The target was a polymer-forming cytoskeletal protein from Acinetobacter, possibly a single domain of it. Its binding site was a surface of neighboring loops, rich in histidine, glycine and methionine.

Target sequence: MLNIENNLIIHEKIDQDVTILKGGFLTLHGQITRNLYIQAGGTAVIHGMVVENLYIDPQGTAIVNGMVCKDVLNKGSFSATGMVCGNVINLSKD

The starting design was a 91-residue minibinder: NNEYKNMTSKEFYDIAKTLAEMVVLALKKTKGNLEKVEKLMKKHAEVHPELFAAKDFKKFAKILLRKELKKEGIKDKYSKELMKILEKLTN

Structure prediction before any mutation:
């Protein structure tokens, strides 16, 4: 499990689960070969790939311009111009 | 949005490799739906115009997409269309 609590731009492959903590801001051009978890106050901008699931906690934010290869479980804020290959399950309040 | 200005050739190579893998996986997940895969590629280029204009990215994207298509055994008719789409987007 890789924890991100700062501002990072990543171009390479990450062969583990990733969690964006409060204050973390990930810009991903490469890929995460497993799951991405976004905690409250965390942000991810995905231009590359998340090969498994994307989980967004309340007050977490994800923007997907690339691809999530399985499901998105959204309890926070999610938008996509890219592709979600599985289901987008929105559990956040309106 | 000029984050690509100071990027190295290796960083462009890594991005191009991810794009190639994403295109082939999208083709497989959509069961050969070239229209959906083309839409993904076009949107990616719209979000990243300076990337698709960069010389190193253009070179690596073409090489690596062709390599990935061959590695994954993608039929020639799909491969030719996908390379044609990439050529248009890197023009």
């Amino acid at each position: 499990m890789l924890n991100i609590e700062n501002n990072l731009i990543i171009h390479e492959k990450i062969d583990q689960d990733v969690t964006i903590l409060k204050g973390g801001f990930l810009t991903l051009h490469g890929q995460i070969t497993r799951n991405l978890y976004i905690q409250a106050g965390g942000t991810a901008v995905i231009h590359g790939m998340v090969v498994e699931n994307l989980y967004i906690d309340p007050q977490g934010t994800a923007i997907v311009n690339g691809m999530v290869c399985k499901d998105v479980l959204n309890k926070g804020s999610f938008s996509a111009t890219g592709m979600v290959c599985g289901n987008v399950i929105n559990l956040s309040k309106d | 949005n000029n984050e690509y200005k100071n990027m190295t050739s290796k960083e462009f190579y890594d991005i191009a490799k991810t794009l190639a893998e994403m295109v082939v996986l999208a083709l497989k997940k959509t069961k050969g739906n070239l229209e959906k895969v083309e839409k993904l590629m076009k949107k990616h280029a719209e979000v990243h115009p300076e990337l698709f204009a960069a010389k190193d990215f253009k070179k690596f994207a073409k090489i690596l997409l062709r390599k990935e298509l061959k590695k994954e055994g993608i039929k020639d008719k799909y491969s030719k269309e996908l390379m044609k789409i990439l050529e248009k987007l890197t023009n």

The binder's first helix ran across the site from target His11 to Cys85, passing Met49 and Met67, while its second helix lay beside target His47, Asn65 and Met83. None of these binders was made or tested, so every structure and binding effect is a computed prediction. Each variant carried substitutions in the binder and was compared with the template, the best design up to that point.

## Variant 1: position 40

Leucine 40, which rested on target Gly82 and Met83 from the second helix, was changed to arginine. The variant was likely a far poorer binder than the template, the starting design. No reliable bound arrangement emerged, perhaps because a charged group was costly to bury against this nonpolar patch.

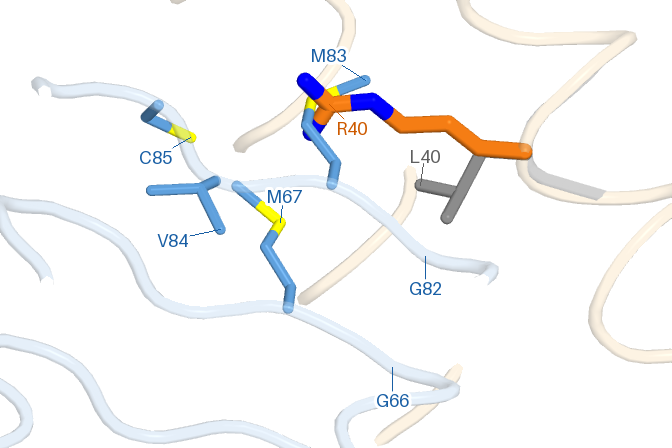
Leucine 40 to arginine, overlaid on the earlier pose near target Gly82 and Met83, with the old side chain gray, the new one orange and target residues blue. Throughout, dashed lines are the polar contacts of just the one model drawn; the description keeps to bonds found in a majority of the models.

## Variant 2: position 25

Leucine 25, on the first helix against target Met67 and Cys69, was changed to methionine. Following this substitution, the complex showed improved predicted binding, and the variant became the template. Met25 kept those partners and also reached target Met49, probably because its unbranched chain extended further. Binder Asp14 and Met22 also gained contacts with target His11 and Gly48, respectively.

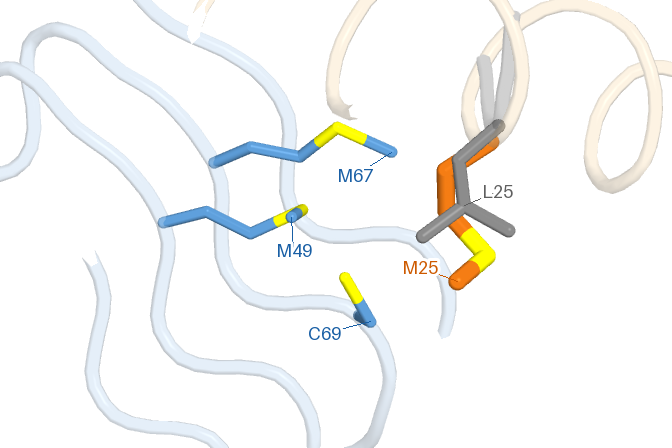
Leucine 25 to methionine, with target Met49, Met67 and Cys69.

## Variant 3: positions 3 and 29

Glutamate 3 to aspartate was paired with lysine 29 to phenylalanine. The glutamate had hydrogen-bonded to target His29 from a loop, and the lysine had lain against target Cys85. In this binder, the pair reduced predicted binding. The shorter Asp3 made no lasting contact, while Phe29 still met Cys85. The lost hydrogen bond or the rigid ring could have been responsible.

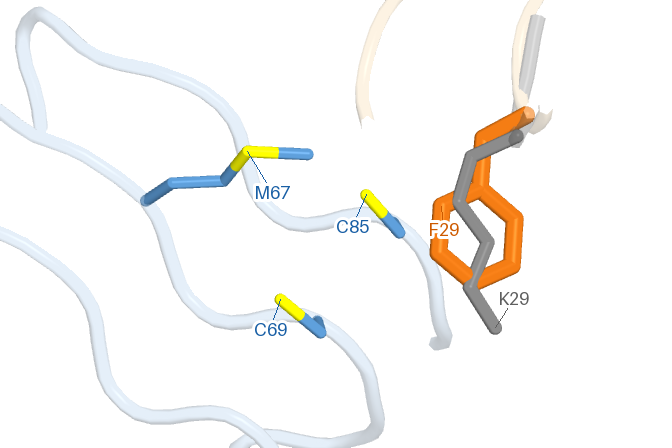
Lysine 29 to phenylalanine, with target Met67, Cys69 and Cys85.

## Variant 4: positions 25 and 43

This variant combined methionine 25 to leucine with lysine 43 to arginine. The methionine had touched target Met49, Met67 and Cys69, and the lysine target Thr81. With both present, the binder's hold was expected to loosen. Arg43 stayed on Thr81, but Leu25 no longer reached Met49, which suggested that the reversal gave up the earlier gain.

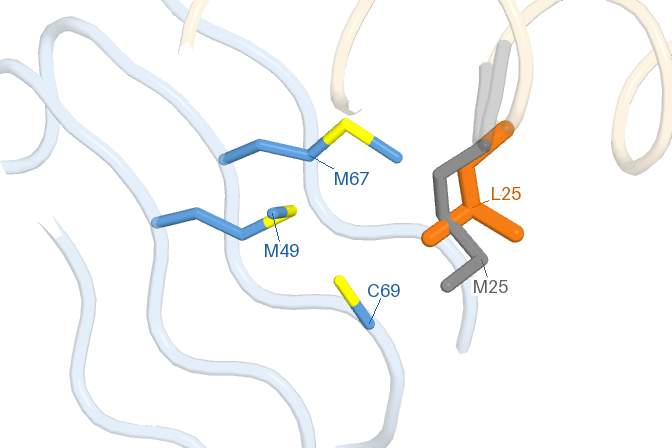
Methionine 25 to leucine, with target Met49, Met67 and Cys69.

## Variant 5: positions 14 and 40

Aspartate 14 to alanine came with leucine 40 to proline. The aspartate had touched target His11, close to the like-charged Glu12, and the leucine had met target Met83. The predicted effect on binding was negative. Ala14 kept His11, but Pro40 only grazed Met83, and binder Met25, Ala26 and Thr30 lost contacts with target methionines. Proline lacks the backbone NH that a helix needs, so distortion may have outweighed any relief from charge repulsion.

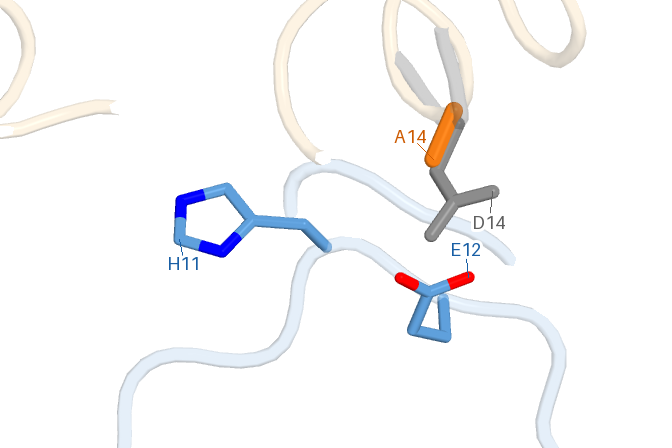
Aspartate 14 to alanine, with target His11 and Glu12.

## Variant 6: positions 3 and 7

Glutamate 3 to aspartate was joined by methionine 7 to isoleucine. These loop residues had contacted target His29 and His11, respectively. With these substitutions, the variant was expected to roughly match the template, which was kept. Ile7 only brushed His11, while Asp3 both hydrogen-bonded to His29 and rested against it. Aspartate could apparently make this bond after all.

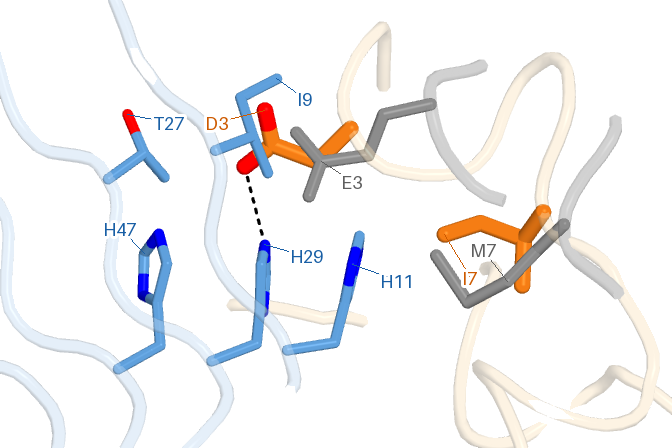
Glutamate 3 to aspartate and methionine 7 to isoleucine, with target His11 and His29.

## Variant 7: positions 14 and 26

Aspartate 14, beside target His11 and Glu12, was changed to asparagine, and alanine 26, against target Met67 and Met83, to proline. The variant was likely a poorer binder than the template. Asn14 scarcely reached its neighbors. Pro26 kept both methionines and binder Lys36 gained target Met83, but binder Met25, Lys29 and Thr30 each lost a contact, suggesting that proline disturbed the first helix.

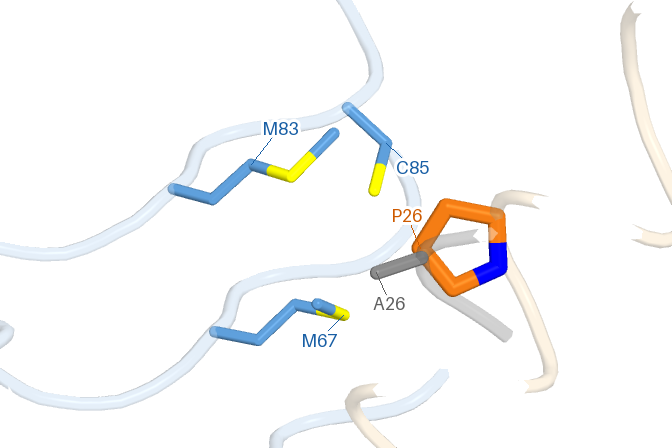
Alanine 26 to proline, with target Met67, Met83 and Cys85.

## Variant 8: positions 11 and 40

Glutamate 11 to glutamine was paired with leucine 40 to phenylalanine. The old residues had lain against target His11 and Met83, respectively. Following these substitutions, the modelled complex showed improved binding, and both entered the template.

Gln11 kept His11, while Phe40 spread over target Gly66, Met67, Gly82 and Met83. Binder His44 gained a hydrogen bond to the backbone of target Asn65, although binder Met25, Ala26 and Thr30 each lost a methionine contact. Glycines leave backbone exposed for a flat ring to cover, so Phe40 was a plausible contributor, though it was not tried alone.

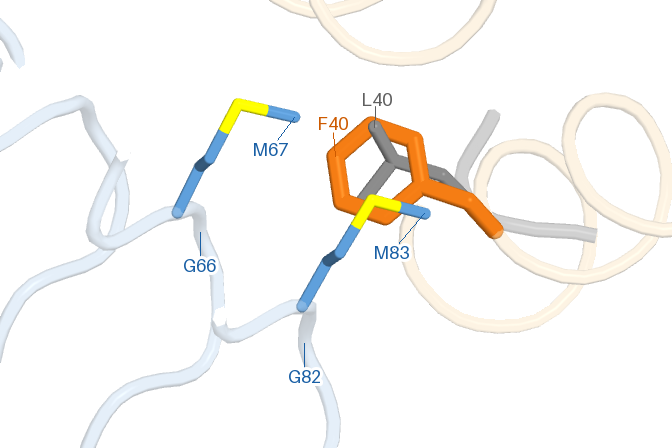
Leucine 40 to phenylalanine, with target Gly66, Met67, Gly82 and Met83.

## Variant 9: position 26

Alanine 26, now touching only target Met83, was changed to glutamine. In this binder, the substitution sharply reduced predicted binding. The complex could not be modelled with confidence, and a longer, polar side chain probably had no room among the target's methionines.

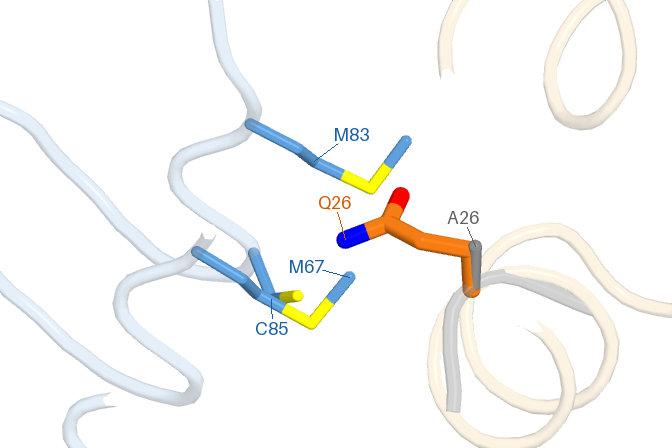
Alanine 26 to glutamine, overlaid on the earlier pose, with target Met67, Met83 and Cys85.

## Variant 10: positions 28 and 48

Lysine 28 to isoleucine came with histidine 48 to asparagine. The lysine had no persistent target partner, while the histidine, in a loop, had leaned on target His47 and hydrogen-bonded to it. With both substitutions present, the binder's grip was expected to hold about steady, and the template stayed. Ile28 found no partner either, and Asn48 preserved the hydrogen bond, which perhaps mattered more than the lost ring contact.

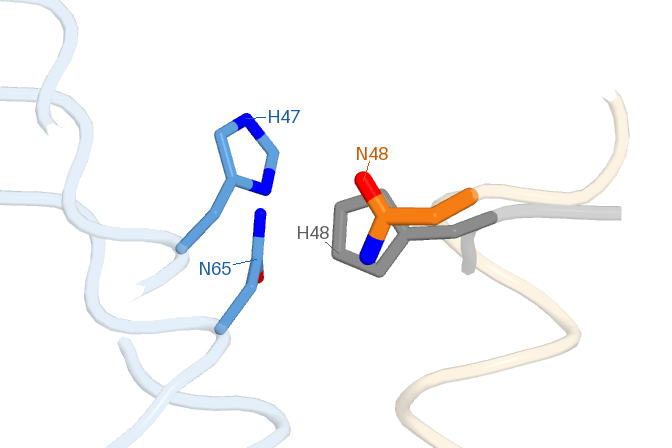
Histidine 48 to asparagine, with target His47 and Asn65.

## Variant 11: positions 14 and 22

Aspartate 14, still near target His11 and Glu12, was changed to glycine, and methionine 22 to phenylalanine. The methionine had nestled among target Gly48, Met49, Gly66 and Met67. The predicted effect on binding was strongly negative, and the binder's placement became uncertain. The ring may have fitted poorly, glycine may have destabilized the helix, or both.

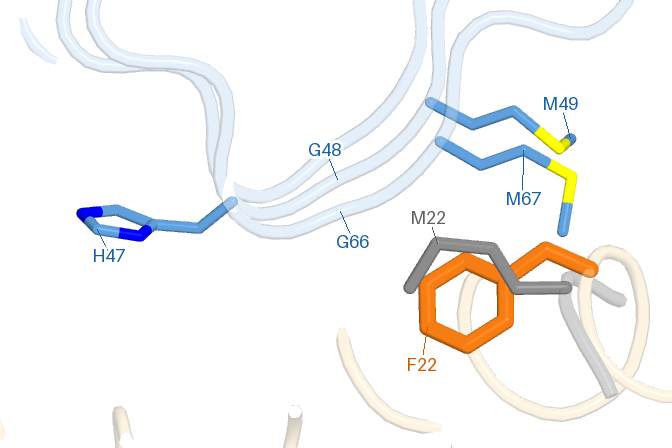
Methionine 22 to phenylalanine, with target Gly48, Met49, Gly66 and Met67.

## Variant 12: positions 26 and 47

Alanine 26 to proline was combined with valine 47 to alanine. The old residues had touched target Met83 and Asn65, respectively. With this pair, the template was predicted to remain by far the better binder.

Pro26 met target Met67 and Met83, but Ala47 fell short of Asn65. Binder Lys29 and Lys43 gained hydrogen bonds to the backbones of target Cys69 and Thr81. As in variant 7, however, binder Met25 left target Met67 and Lys29 left target Cys85, again suggesting a disturbed helix.

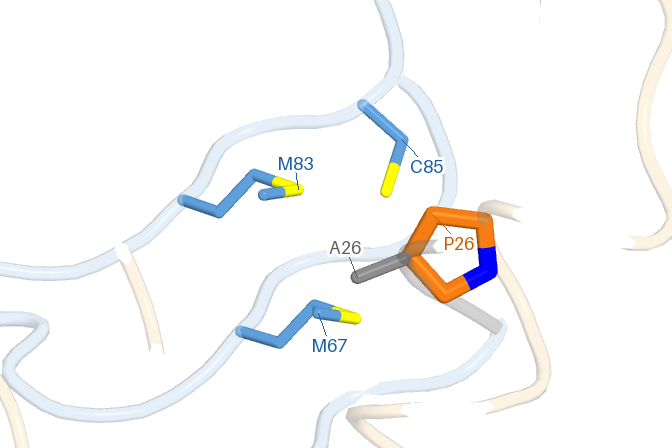
Alanine 26 to proline, with target Met67, Met83 and Cys85.

## Variant 13: position 21

Glutamate 21, which hydrogen-bonded to target Gln31, was changed to leucine. The variant was likely on par with the template and was not carried forward. Leu21 lay against target Met49 instead, apparently trading a polar contact for a nonpolar one of similar worth.

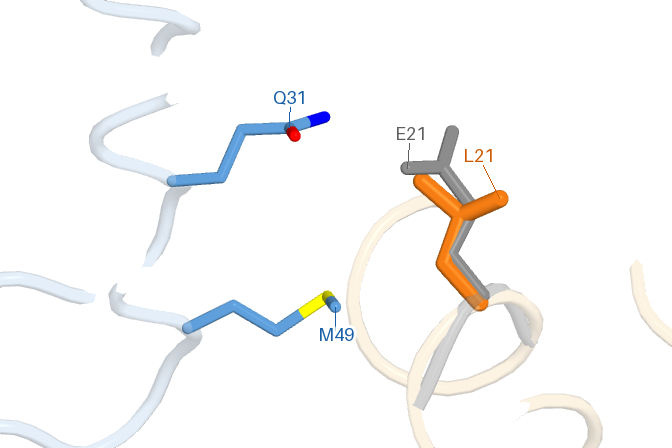
Glutamate 21 to leucine, with target Gln31 and Met49.

## Variant 14: position 22

Methionine 22, among target Gly48, Met49, Gly66 and Met67, was changed to tryptophan. Following this substitution, the complex showed severely impaired predicted binding. Trp22 touched the methionines but neither glycine, as though too bulky to settle between them. Binder Met25 also lost target Cys69, while binder Gln11 gained a hydrogen bond to target His11.

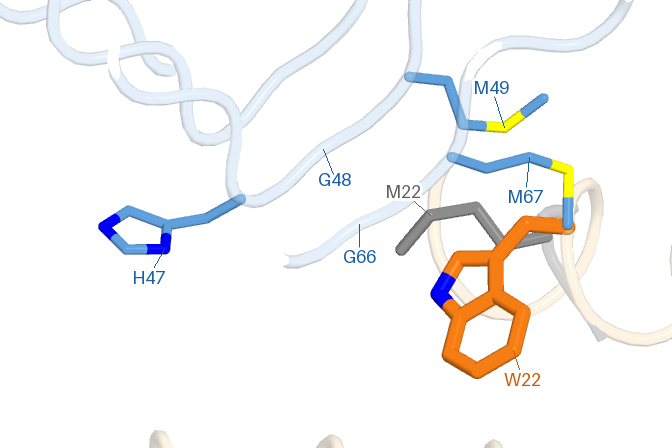
Methionine 22 to tryptophan, with target Gly48, Met49, Gly66 and Met67.

## Variant 15: positions 7 and 26

Methionine 7 to leucine was paired with alanine 26 to glycine. The methionine had touched target His11 and His29, and the alanine target Met83. In this binder, the pair boosted predicted binding, and both joined the template.

Leu7 kept only His11, Gly26 lightly skimmed target Met67 and Met83, and binder Thr30 regained Met83. Glycine usually destabilizes a helix, but losing the methyl group may have let this one sit closer. Neither substitution was isolated.

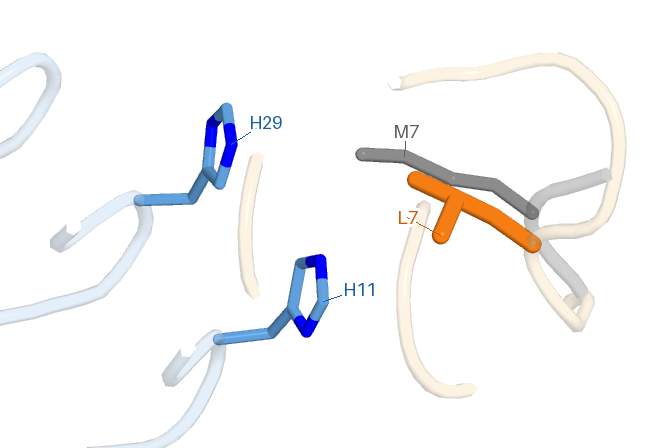
Methionine 7 to leucine, with target His11 and His29.

## Variant 16: positions 15 and 47

Isoleucine 15 to tyrosine came with valine 47 to asparagine. The isoleucine had rested on target His11 and His29, and the valine on target Asn65. With both present, the binder's hold was expected to loosen greatly.

Tyr15 touched and hydrogen-bonded to both histidines, and Asn47 left Asn65 to bond with target Thr81, but binder Thr18 lost target Gly30. The new hydrogen bonds perhaps could not repay a poorer fit, since polar groups must shed water to form them.

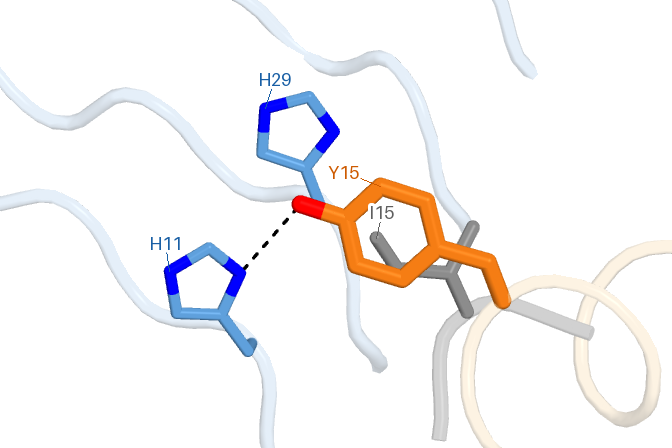
Isoleucine 15 to tyrosine, with target His11 and His29.

## Variant 17: positions 7 and 22

Leucine 7, against target His11, was changed to phenylalanine, and methionine 22, in its glycine- and methionine-lined niche on the target, to tyrosine. The predicted effect on binding was strongly negative. Phe7 reached target His29 as well as His11, but Tyr22 kept only target Met49 and Met67. The lost glycine contacts echoed the tryptophan variant and made the ring at 22 the likelier cause.

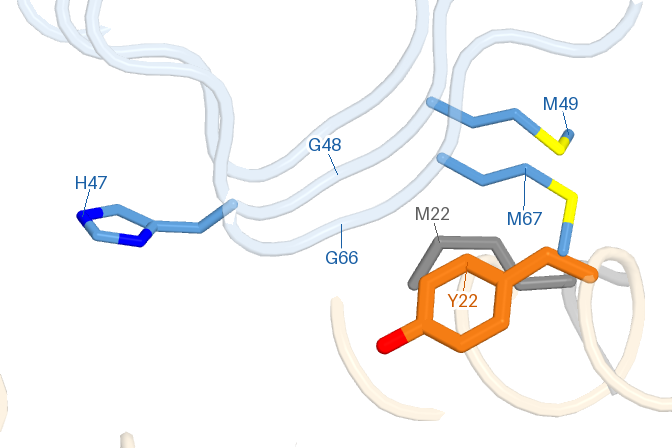
Methionine 22 to tyrosine, with target Gly48, Met49, Gly66 and Met67.

## Variant 18: position 43

Lysine 43, against target Thr81, was changed to arginine, this time alone. The variant was expected to roughly match the template, which was retained. Arg43 made only glancing contact with Thr81, suggesting that this contact mattered little and that the loss in variant 4 came from position 25.

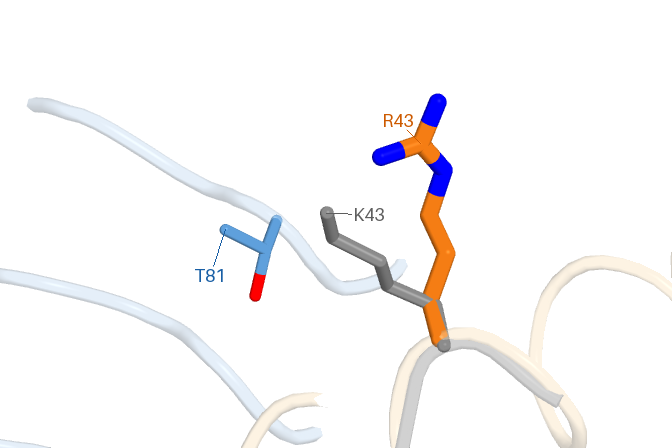
Lysine 43 to arginine, with target Thr81.

## Variant 19: position 15

Isoleucine 15, against target His11 and His29, was changed to glutamate. The variant was likely a far poorer binder than the template. Glu15 touched and hydrogen-bonded to His29 but lost His11, and binder Thr18 again left target Gly30. Together with the tyrosine variant, this suggested that a compact nonpolar side chain seated the helix better than a hydrogen-bonding one.

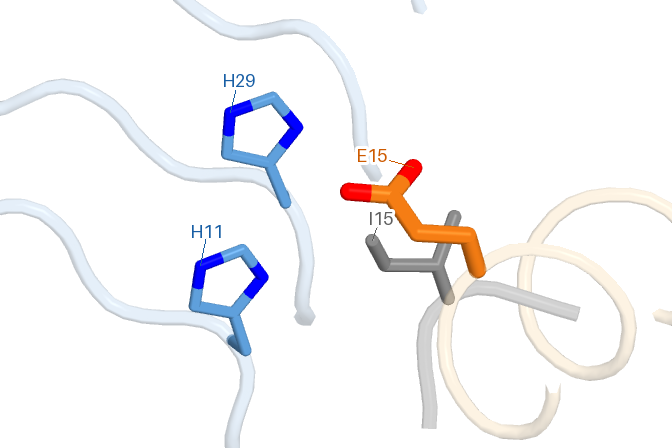
Isoleucine 15 to glutamate, with target His11 and His29.

## What the predictions favored

The best design was variant 15, which carried Leu7, Gln11, Met25, Gly26 and Phe40. It was predicted to bind far better than the starting design, through a confidently modelled interface.

Final sequence: NNEYKNLTSKQFYDIAKTLAEMVVMGLKKTKGNLEKVEKFMKKHAEVHPELFAAKDFKKFAKILLRKELKKEGIKDKYSKELMKILEKLTN

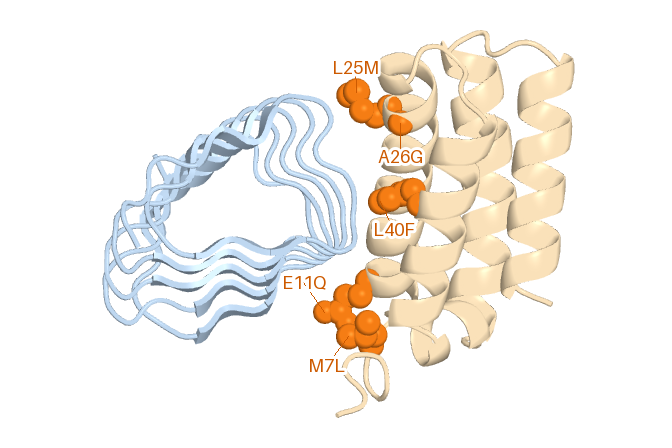
The final complex, with the target pale blue, the binder pale orange and side chains that differ from the start as orange spheres.

The predictions favored close, nonpolar contact with the target's glycines and methionines. On the binder, that meant a flexible methionine at 22 among target Gly48, Met49, Gly66 and Met67, another at 25 against target Met67 and Cys69, and a compact isoleucine at 15 against target His11 and His29. Phenylalanine at 40, covering target Gly82 and Met83, and minimal bulk at 26 also appeared favorable, although each arrived with a second substitution.

Around this core, binder Glu3, Glu21, His44 and His48 hydrogen-bonded to target His29, Gln31, Asn65 and His47, respectively. The periphery seemed more forgiving, accepting leucine at 21, arginine at 43 and asparagine at 48.

The predictions argued against aromatic rings at 22, charge at 15 or 40, and glutamine at 26. Less certainly, because the substitutions came in pairs, they disfavored proline in either helix, tyrosine at 15 and replacing the valine at 47. Throughout, they favored preserving a snug nonpolar fit over adding hydrogen bonds at its expense.